# Reading an antibody interface, mutation by mutation: a thioredoxin family protein

The target is a thioredoxin family protein from Candidatus Methanofastidiosa.

Target sequence: MEFYGAECPTCKEMEKHLLKLKEVEGIEVTQFEVWHNSINQSIMMKYAKSRCMGVPFLFNKKNETFLCGLHDYESVKNWAKGVKE

Starting antibody, VH and VL, each numbered sequentially along its own chain: VH: QVQLVQSGAEVKKPGSSVKVSCKASGGSFSLYPTSWVRQAPGQGLEWMGGIALFLGATNYAQKFQGRVTITADESTSTAYMELSSLRSEDTAVYYCARSQRPLGADFHFAVWGQGTMVTVSS VL: QSVLTQPPSVSGAPGQRVTISCTGGNSNIEKIPSVHWYQQLPGAAPKLLIYGSSNRPSGVPDRFSGSQSGTSASLAITGLQADDEADYYCQSVDNVRQVAFFGGGTQLTVL

A model of the two together, with the target as the first chain:
Amino acid sequence: MEFYGAECPTCKEMEKHLLKLKEVEGIEVTQFEVWHNSINQSIMMKYAKSRCMGVPFLFNKKNETFLCGLHDYESVKNWAKGVKE
Amino acid sequence: QVQLVQSGAEVKKPGSSVKVSCKASGGSFSLYPTSWVRQAPGQGLEWMGGIALFLGATNYAQKFQGRVTITADESTSTAYMELSSLRSEDTAVYYCARSQRPLGADFHFAVWGQGTMVTVSS
Amino acid sequence: QSVLTQPPSVSGAPGQRVTISCTGGNSNIEKIPSVHWYQQLPGAAPKLLIYGSSNRPSGVPDRFSGSQSGTSASLAITGLQADDEADYYCQSVDNVRQVAFFGGGTQLTVL
Repeated sequence: MEFYGAECPTCKEMEKHLLKLKEVEGIEVTQFEVWHNSINQSIMMKYAKSRCMGVPFLFNKKNETFLCGLHDYESVKNWAKGVKE
Repeated sequence: QVQLVQSGAEVKKPGSSVKVSCKASGGSFSLYPTSWVRQAPGQGLEWMGGIALFLGATNYAQKFQGRVTITADESTSTAYMELSSLRSEDTAVYYCARSQRPLGADFHFAVWGQGTMVTVSS
Repeated sequence: QSVLTQPPSVSGAPGQRVTISCTGGNSNIEKIPSVHWYQQLPGAAPKLLIYGSSNRPSGVPDRFSGSQSGTSASLAITGLQADDEADYYCQSVDNVRQVAFFGGGTQLTVL
């Protein structure tokens, strides 16, 4: 899952990483816009609690790993594949 | 149209603590991070820390880690900054500030409180 | 971690253009519009002039503009007026650590 703001510059850069992840690794991340969608705000509050202060935020429900803020592509790929530290 | 109103000026002795309040009006409180920024006389702006209440998240500048505690009360729409072990170097104007982006960590401070002068002297 | 360097002072005559630089070594500055600018008049709280390196809030005159190239951001003021005499701060964010930091400030003098 990715939580993002439509006008958020760091989220736009993260989008480039998610597009590359889909094209190269075949992994698709479900995205939730939170700057203009109150339902998605409530969803983000559930998963980002005590983990992050805001977007962009990546969360894996299967293993509860997360990325807070804009990370490079390799970090995003490792997170998506479940690679530990 | 959010306004931030801070508590009044304080005079403190070295070694004591101060707690400054920042009340938000005219908008949703809990979705917006509130930051604290101080300015010593004749000096620049210095970010101290911030709180995102609905996320239960706080972050502090390393310089203040261990001396600053930032809290919030949703029912009164009020953020608090407490600074302990006060020294004369902590004499400054303390501001609260807020962005206008919900759940955003871009920290563009669009709204500022009026400032609270804290004077630390014997 | 991140340091923003501003000139301590700049000056200009009325009607002229001045620029204030803000240089950081943080790689996040290099790739995204992330620098904010504030004006602080004597005795007042700071006021947001520019956010996201180039966006102007409602009510800020268009003679204030911002730009970013690489690790450097710039605030430009055209048609300089006596009332522009103030301190100016740039500010950025470490997005991963979720902390903010300010430049040292620039004192603008209108001659």

Every structure and every outcome below is computed by a structure prediction model; no assay has measured any of this binding.

## VH p.Phe54Asn

Phe54 sits in CDR-H2 of the starting antibody, where its aromatic ring rests against the target's Met45. The mutation puts a smaller, polar side chain in its place. Could p.Phe54Asn weaken the interaction with the target?

Unlikely; it is predicted to strengthen it. Asn54 still lies against Met45 in the model, so the contact survives the loss of the ring. Perhaps a polar side chain is simply more at ease at this spot than a large greasy one. The mutation is carried forward, and this mutant becomes the running best.

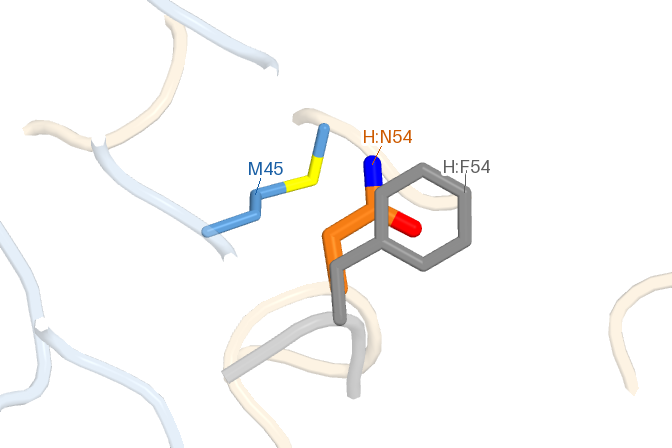
VH p.Phe54Asn beside target residue Met45, with the old side chain in gray, the new one in orange and the target's residues in blue. Dashes in these pictures mark polar contacts in a single prediction; the discussion ignores those that don't recur across predictions.

## VH p.Asn54Asp + p.Gly56Gln + p.Thr58Ile

All three mutations fall in CDR-H2. Asn54 touches the target's Met45, Gly56 only grazes Ser50, and Thr58 only grazes Met53. Does this triple mutant leave binding intact?

Yes, essentially untouched, according to the prediction. Asp54 keeps its contact with Met45. Gln56 now lies against Lys49 and hydrogen-bonds to Ser50, but Ile58 has no steady contact, and Ile32 of VL lets go of the target's Thr10. The gain at position 56 may be offset by the losses elsewhere. None of the three mutations is kept.

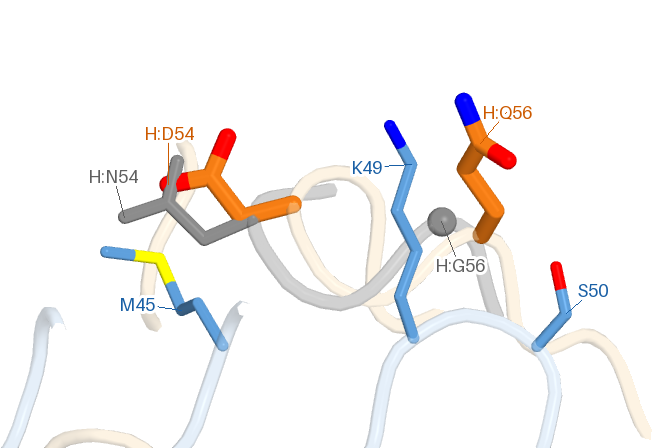
VH p.Asn54Asp and p.Gly56Gln beside target residues Met45, Lys49 and Ser50.

## VH p.Pro33Phe + p.Asn59Asp

Pro33, in CDR-H1, just brushes the target's Met53. Asn59, at the far end of CDR-H2, makes a fuller contact with the same methionine. One mutation brings in a bulky ring, the other a negative charge. Where does the p.Pro33Phe + p.Asn59Asp mutant land relative to the running best?

Below it, by prediction. The model does not settle on a reliable placement for this mutant, so its new contacts cannot be read. A charged Asp is a doubtful partner for a hydrophobic methionine, and Phe may be too large for its position, but the pair was tried together and neither can be singled out. Both mutations are dropped.

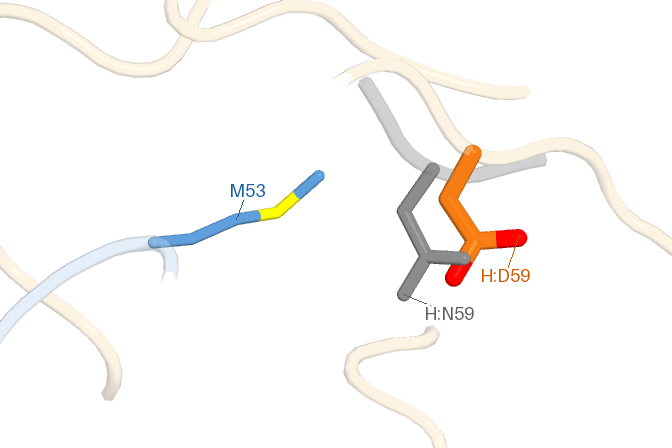
VH p.Asn59Asp beside target residue Met53.

## VH p.Arg101Trp

In CDR-H3, Arg101 forms a salt bridge with the target's Glu7 and lies against Trp35. The mutation gives up the positive charge for a large aromatic ring. Could p.Arg101Trp weaken the interaction with the target?

Unlikely; binding is predicted to stay similar. Trp101 touches Glu7, Cys8, Pro9 and Trp35, and Ala105 of VH gains a backbone-to-backbone hydrogen bond with Val55. Against that, Ile32 of VL loses Thr10 and Glu13. Broader aromatic contact probably makes up for the lost charge pair. The running best keeps Arg101.

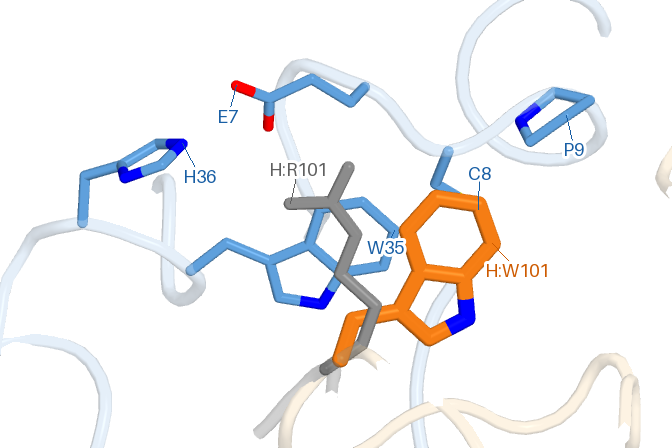
VH p.Arg101Trp beside target residues Glu7, Cys8, Pro9 and Trp35.

## VH p.Ile51Phe + p.Ala57Met + VL p.Ile32Tyr

Ile51 and Ala57 are both in CDR-H2. The first barely reaches the target's Met53, while the second sits firmly against it. Ile32, in CDR-L1, touches Thr10, Glu13 and Leu70. Does this triple mutant leave binding intact?

Yes, and it is predicted to improve it. Met57 now spans Ser50, Arg51, Cys52 and Met53. Phe51 still only grazes Met53, and Tyr32 holds the same three residues as before. Pro102 of VH swaps its packing on Trp35 for packing on Gln41. The longer, flexible Met57 is the most visible gain, though the three mutations were not tested apart. All three are carried into the new running best.

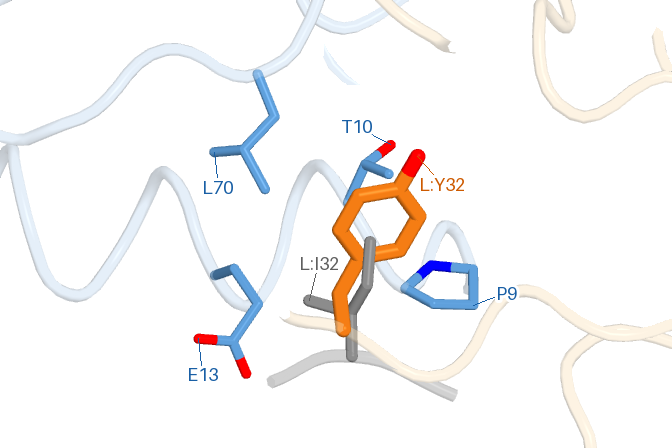
VL p.Ile32Tyr beside target residues Pro9, Thr10, Glu13 and Leu70.

## VH p.Phe51Trp + p.Leu103Ser + VL p.Gln98Glu

Leu103, in CDR-H3, packs against the target's Val34, Gln41 and Met44, and its backbone pairs with that of Val55. Gln98, in CDR-L3, touches Met53 and Cys68, and its side chain hydrogen-bonds to the backbone of Met53. Phe51 merely skims Met53. Where does the mutant with all three changes land relative to the running best?

Far below it, the model predicts. The mutant has no dependable modelled placement, so no new contacts can be described. Replacing Leu103 with a small, polar serine removes a hydrophobic side chain from a largely hydrophobic site, which is a plausible part of the damage, but the shares of the three mutations remain unknown. None is kept.

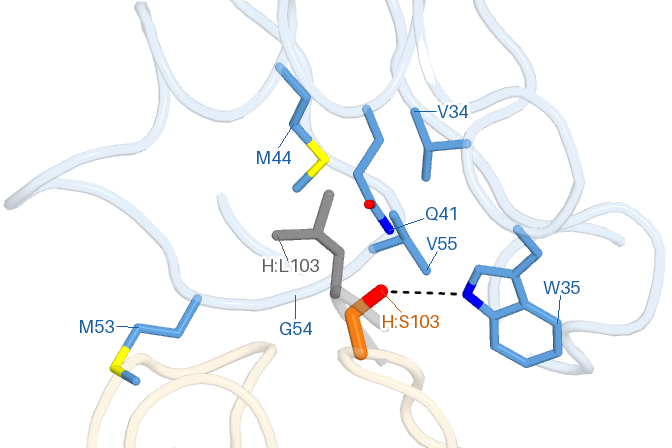
VH p.Leu103Ser beside target residues Val34, Gln41, Met44 and Val55.

## VH p.Leu31Ile + p.Leu103Ile + VL p.Tyr32Phe

These are gentle swaps. Leu31, in CDR-H1, packs on the target's Gln41 and Met45. Leu103 keeps its contacts with Val34, Gln41 and Met44 and its backbone pairing with Val55. Tyr32 of VL touches Thr10, Glu13 and Leu70. Could these mutations together weaken the interaction with the target?

Unlikely; it is expected to stay similar. Yet the contacts move a good deal. Ile31 and Phe32 have no steady partner, and Ile103 packs on Gln41, Met44 and Met45 but loses the pairing with Val55. Arg101 also loses its salt bridge with Glu7. In return, Gly104 and Asp106 of VH pick up Trp35, and Pro33 of VL reaches Thr10. Similar size and greasiness may be what keeps the balance. The running best is unchanged.

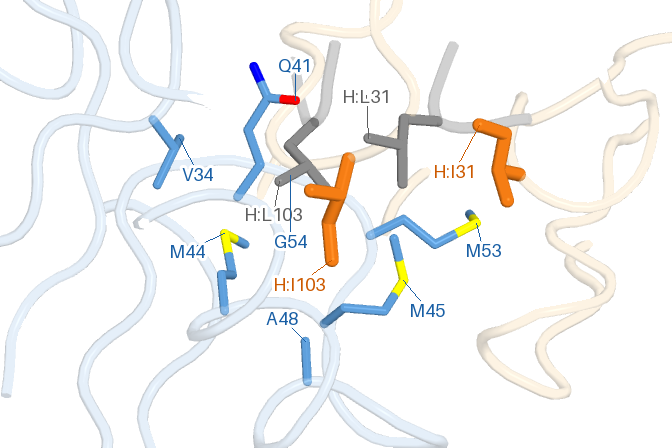
VH p.Leu31Ile and p.Leu103Ile beside target residues Val34, Gln41, Met44 and Met45.

## VH p.Gly56Glu + p.Gly104Asp + VL p.Asn55Arg

Gly56, in CDR-H2, has no steady contact. Gly104, in CDR-H3, lightly touches the target's Trp35, Met53 and Gly54. Asn55, in CDR-L2, reaches nothing steadily. All three mutations introduce charge. Does this mutant leave binding intact?

Yes, and it is predicted to improve it. Glu56 packs on Lys49 and forms a salt bridge with it, and Asp104 lies against Trp35. Arg55 is less obviously helpful, since it sits near Lys12, which carries the same charge. The pairing of opposite charges at Lys49 is the likeliest benefit, though no mutant isolates it. All three mutations join the running best.

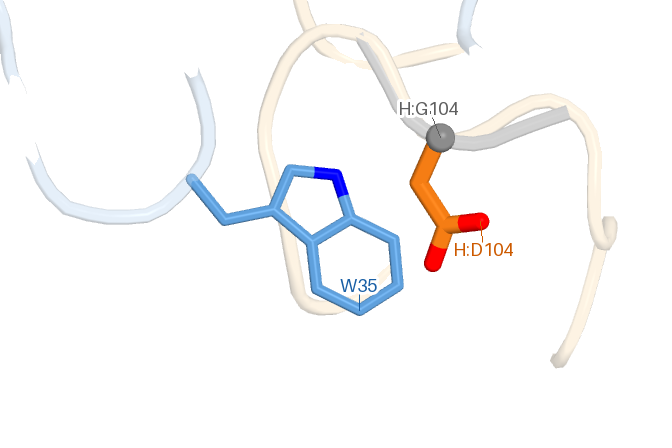
VH p.Gly104Asp beside target residue Trp35.

## VH p.Glu56Gly + p.Met57Lys + p.Leu103Pro

Here Glu56 would give up its salt bridge with the target's Lys49. Met57 spans Ser50 through Met53, and Leu103 holds Val34, Gln41 and Met44 along with its backbone bond to Val55. Where does this triple mutant land relative to the running best?

Far below it, by prediction, and without a trustworthy modelled placement. Gly56 cannot offer Lys49 a charge, and Lys57 would bring a positive charge to a site that includes Arg51, so electrostatics may be part of the loss. Pro103 could matter as much; the mutant cannot divide the blame. All three mutations are discarded.

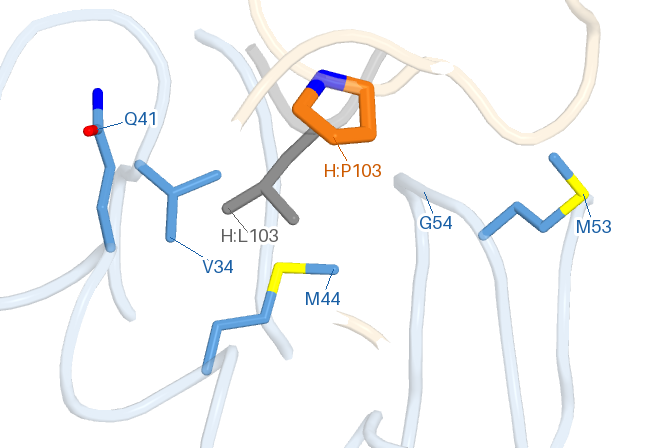
VH p.Leu103Pro beside target residues Val34, Gln41, Met44 and Gly54.

## VH p.Phe51Pro + p.Pro102Phe + p.Leu103Ile

Phe51 grazes the target's Met53. Pro102 packs on Gln41, and its backbone hydrogen-bonds to Trp35. Leu103 has the contacts already described. Could these three mutations weaken the interaction with the target?

Yes, they likely weaken it by a wide margin, and the model finds no reliable placement to inspect. The isoleucine was part of an earlier mutant predicted to be on par, so Pro51, Phe102 or the combination is the more likely source of trouble. The running best stays as it was.

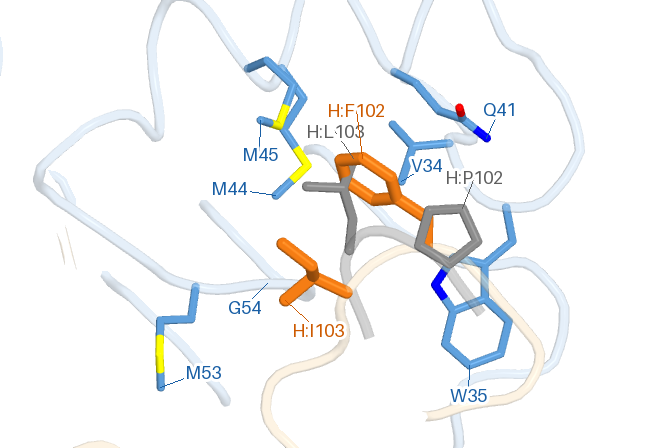
VH p.Pro102Phe and p.Leu103Ile beside target residues Trp35, Gln41, Met44 and Met45.

## VH p.Pro33Arg + p.Gly50Tyr + p.Leu103Phe

Pro33 and Gly50 both only brush the target's Met53, while Leu103 is well buried in contacts. Each position receives a much larger side chain. Does the mutant leave binding intact?

No, it is predicted to impair binding, even though the new side chains do find partners. Arg33 and Tyr50 both pack on Met53, and Phe103 touches Gln41, Met44 and Met45 while keeping its pairing with Val55. But Ala52 and Asn59 lose Met53, and Arg101 loses its salt bridge with Glu7. Crowding around Met53 is a reasonable suspicion. Nothing is carried forward.

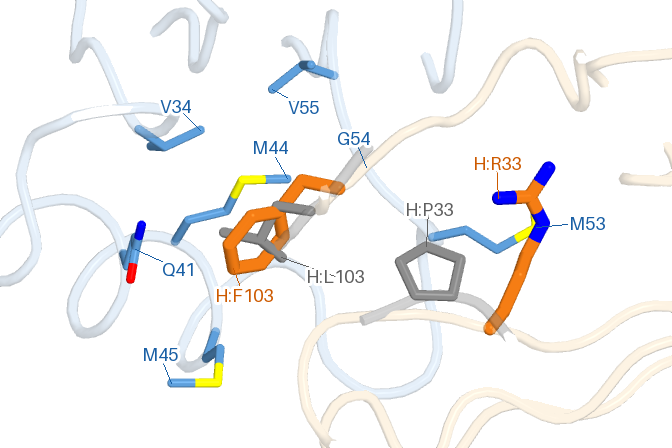
VH p.Pro33Arg and p.Leu103Phe beside target residues Gln41, Met44, Met45 and Met53.

## VL p.Pro33Ala + p.Val96Asn

Both mutations are in VL this time. Pro33, in CDR-L1, has no steady contact, and Val96, in CDR-L3, packs on the target's His71. Where does the p.Pro33Ala + p.Val96Asn mutant land relative to the running best?

Above it, the model predicts. The direct contacts do not explain why: Ala33 touches nothing steadily, and Asn96 only skims Cys68 and His71. Elsewhere, Pro33 of VH settles on Met53, Ala105 of VH pairs its backbone with Val55, and Tyr32 of VL reaches Asp72, while Asn59 and Pro102 of VH and Asn95 of VL each lose a contact. Both mutations are kept in the new running best.

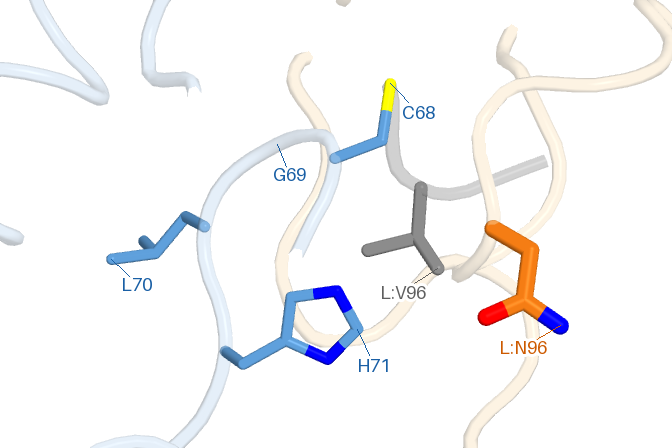
VL p.Val96Asn beside target residues Cys68, Gly69, Leu70 and His71.

## VH p.Phe51Leu + p.Ala105Leu + VL p.Tyr32Thr

Ala105, in CDR-H3, nestles on the target's Gly54 and pairs its backbone with Val55. Tyr32 of VL touches Leu70, His71 and Asp72, and Phe51 still only grazes Met53. Could this triple mutant weaken the interaction with the target?

Yes, it likely weakens it, and severely. Leu105 reaches Gly54 and Cys68 but loses the backbone pairing with Val55. Thr32 gives up Asp72, Leu51 grazes Met53 as before, and Leu103 and Asp106 of VH lose hydrogen bonds to Trp35 and Thr10. Leucine may be too bulky where alanine fitted, though the other mutations could contribute. All three are rejected.

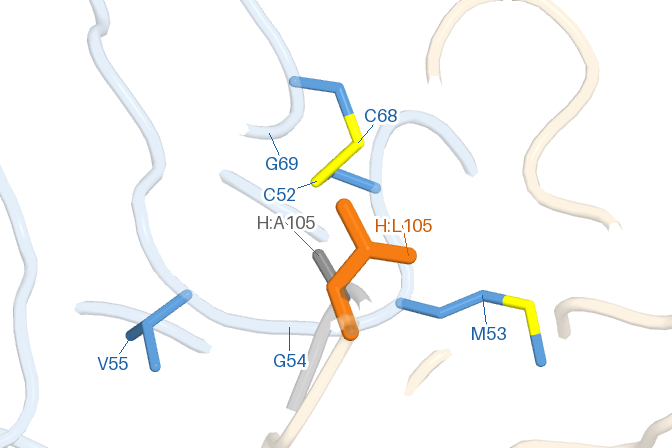
VH p.Ala105Leu beside target residues Gly54, Val55 and Cys68.

## VH p.Pro33Ala + p.Ala52Met + VL p.Val99Thr

Pro33 and Ala52 of VH both pack on the target's Met53. Val99, in CDR-L3, has no steady contact. Does this mutant leave binding intact?

Yes, and it is predicted to improve it. Ala33 now only brushes Met53, but Met52 packs on it, and Thr99 stays out of contact. Leu55 of VH adds Lys49, and the side chain of Gln98 in VL hydrogen-bonds to the backbone of Arg51. Leu103 loses Val34, and Asp106 its bond to Thr10. A longer hydrophobic side chain against Met53 probably helps, though the mutations came together. All three enter the running best.

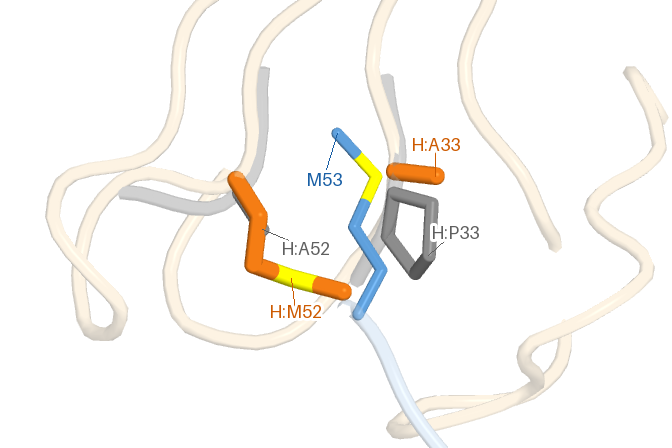
VH p.Pro33Ala and p.Ala52Met beside target residue Met53.

## VH p.Asn54Lys + p.Arg101Lys

Asn54 now barely meets the target's Met45, and Arg101 packs on Trp35. Where does the p.Asn54Lys + p.Arg101Lys mutant land relative to the running best?

On par, by prediction. Lys54 grazes Met45 just as Asn54 did, and Lys101 still packs on Trp35. Arginine and lysine share a positive charge and a long side chain, which fits the unchanged picture. Neither mutation is adopted.

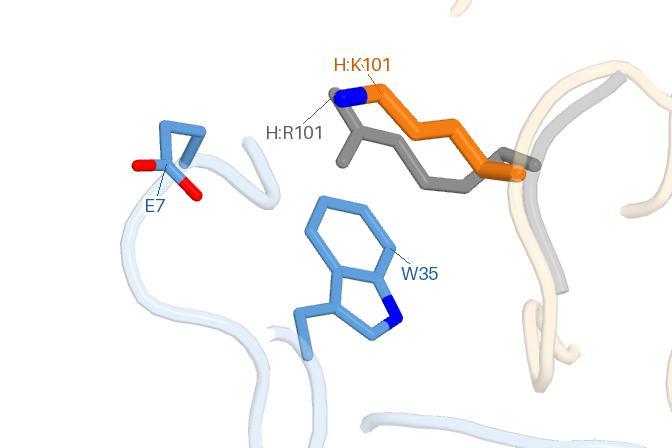
VH p.Arg101Lys beside target residues Glu7 and Trp35.

## VH p.Leu53Pro + p.Asn54Lys + p.Arg101Lys

This mutant repeats the previous pair and adds a proline at position 53 of CDR-H2, where Leu53 has no steady contact with the target. Could the three mutations weaken the interaction?

Yes, the model expects them to weaken it. Because the two lysines alone were on par, suspicion falls on Pro53. It touches nothing itself, but Leu55 loses its backbone pairing with Ser50 and Glu56 no longer packs on Lys49. Proline's rigidity may disturb the loop. Some contacts improve, with Lys54 packing on Met45 and Leu103 on Val34 and Met45, but not enough to compensate. The running best is left unchanged.

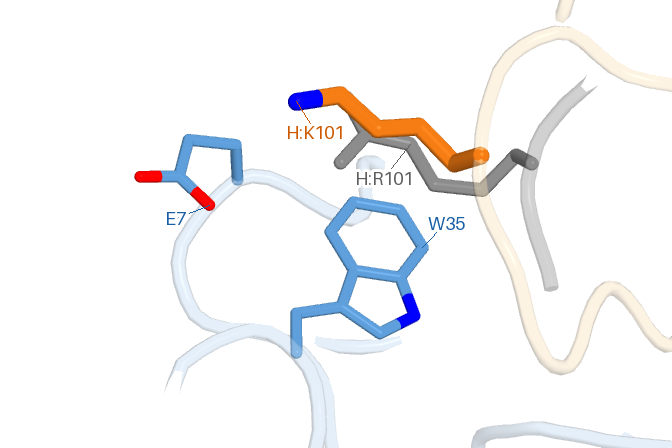
VH p.Arg101Lys, in the mutant that also carries p.Leu53Pro, beside target residues Glu7 and Trp35.

## The overall best

The best design is the mutant that brought in VH p.Pro33Ala + p.Ala52Met and VL p.Val99Thr, on top of everything kept before it. It is predicted to bind far better than the starting antibody, with a confidently modelled interface.

Overall best, VH and VL: VH: QVQLVQSGAEVKKPGSSVKVSCKASGGSFSLYATSWVRQAPGQGLEWMGGFMLNLEMTNYAQKFQGRVTITADESTSTAYMELSSLRSEDTAVYYCARSQRPLDADFHFAVWGQGTMVTVSS VL: QSVLTQPPSVSGAPGQRVTISCTGGNSNIEKYASVHWYQQLPGAAPKLLIYGSSRRPSGVPDRFSGSQSGTSASLAITGLQADDEADYYCQSVDNNRQTAFFGGGTQLTVL

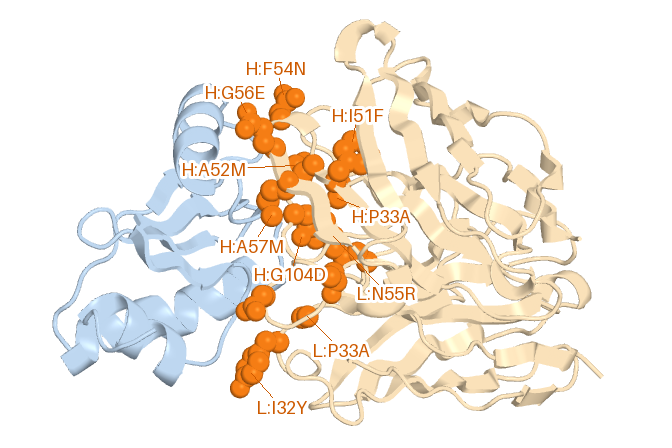
The whole final complex, with the target in pale blue, the binder in pale orange and the side chains that differ from the start as orange spheres.

## What this target wants from a binder

The predictions favor a hydrophobic CDR-H2 around the target's Met53, with methionine at VH 52 and 57 and Leu55 beside them, its backbone paired with Ser50. Next to this patch, Glu56 suits the positive Lys49. Position 54 is forgiving: asparagine beat phenylalanine on its own, and aspartate or lysine held level in combination.

In CDR-H3, Leu103 is the side chain to protect. Serine, proline and phenylalanine all appeared in losing mutants, while isoleucine held level once and lost badly once, always in company. Ala105 is best left small beside Gly54, and position 101 accepts arginine, lysine or tryptophan near Trp35.

On the VL side, Tyr32 against Leu70, His71 and Asp72 is a sound choice, and Gln98 and Arg97 add side-chain hydrogen bonds to the target's backbone.

What the predictions advise against is bulk at VH 33, proline at VH 53, and polar or rigid replacements at VH 103. Only the proline at 53 and the asparagine at 54 were separated from their companions well enough to judge alone, so the other lessons are leads to test rather than settled rules.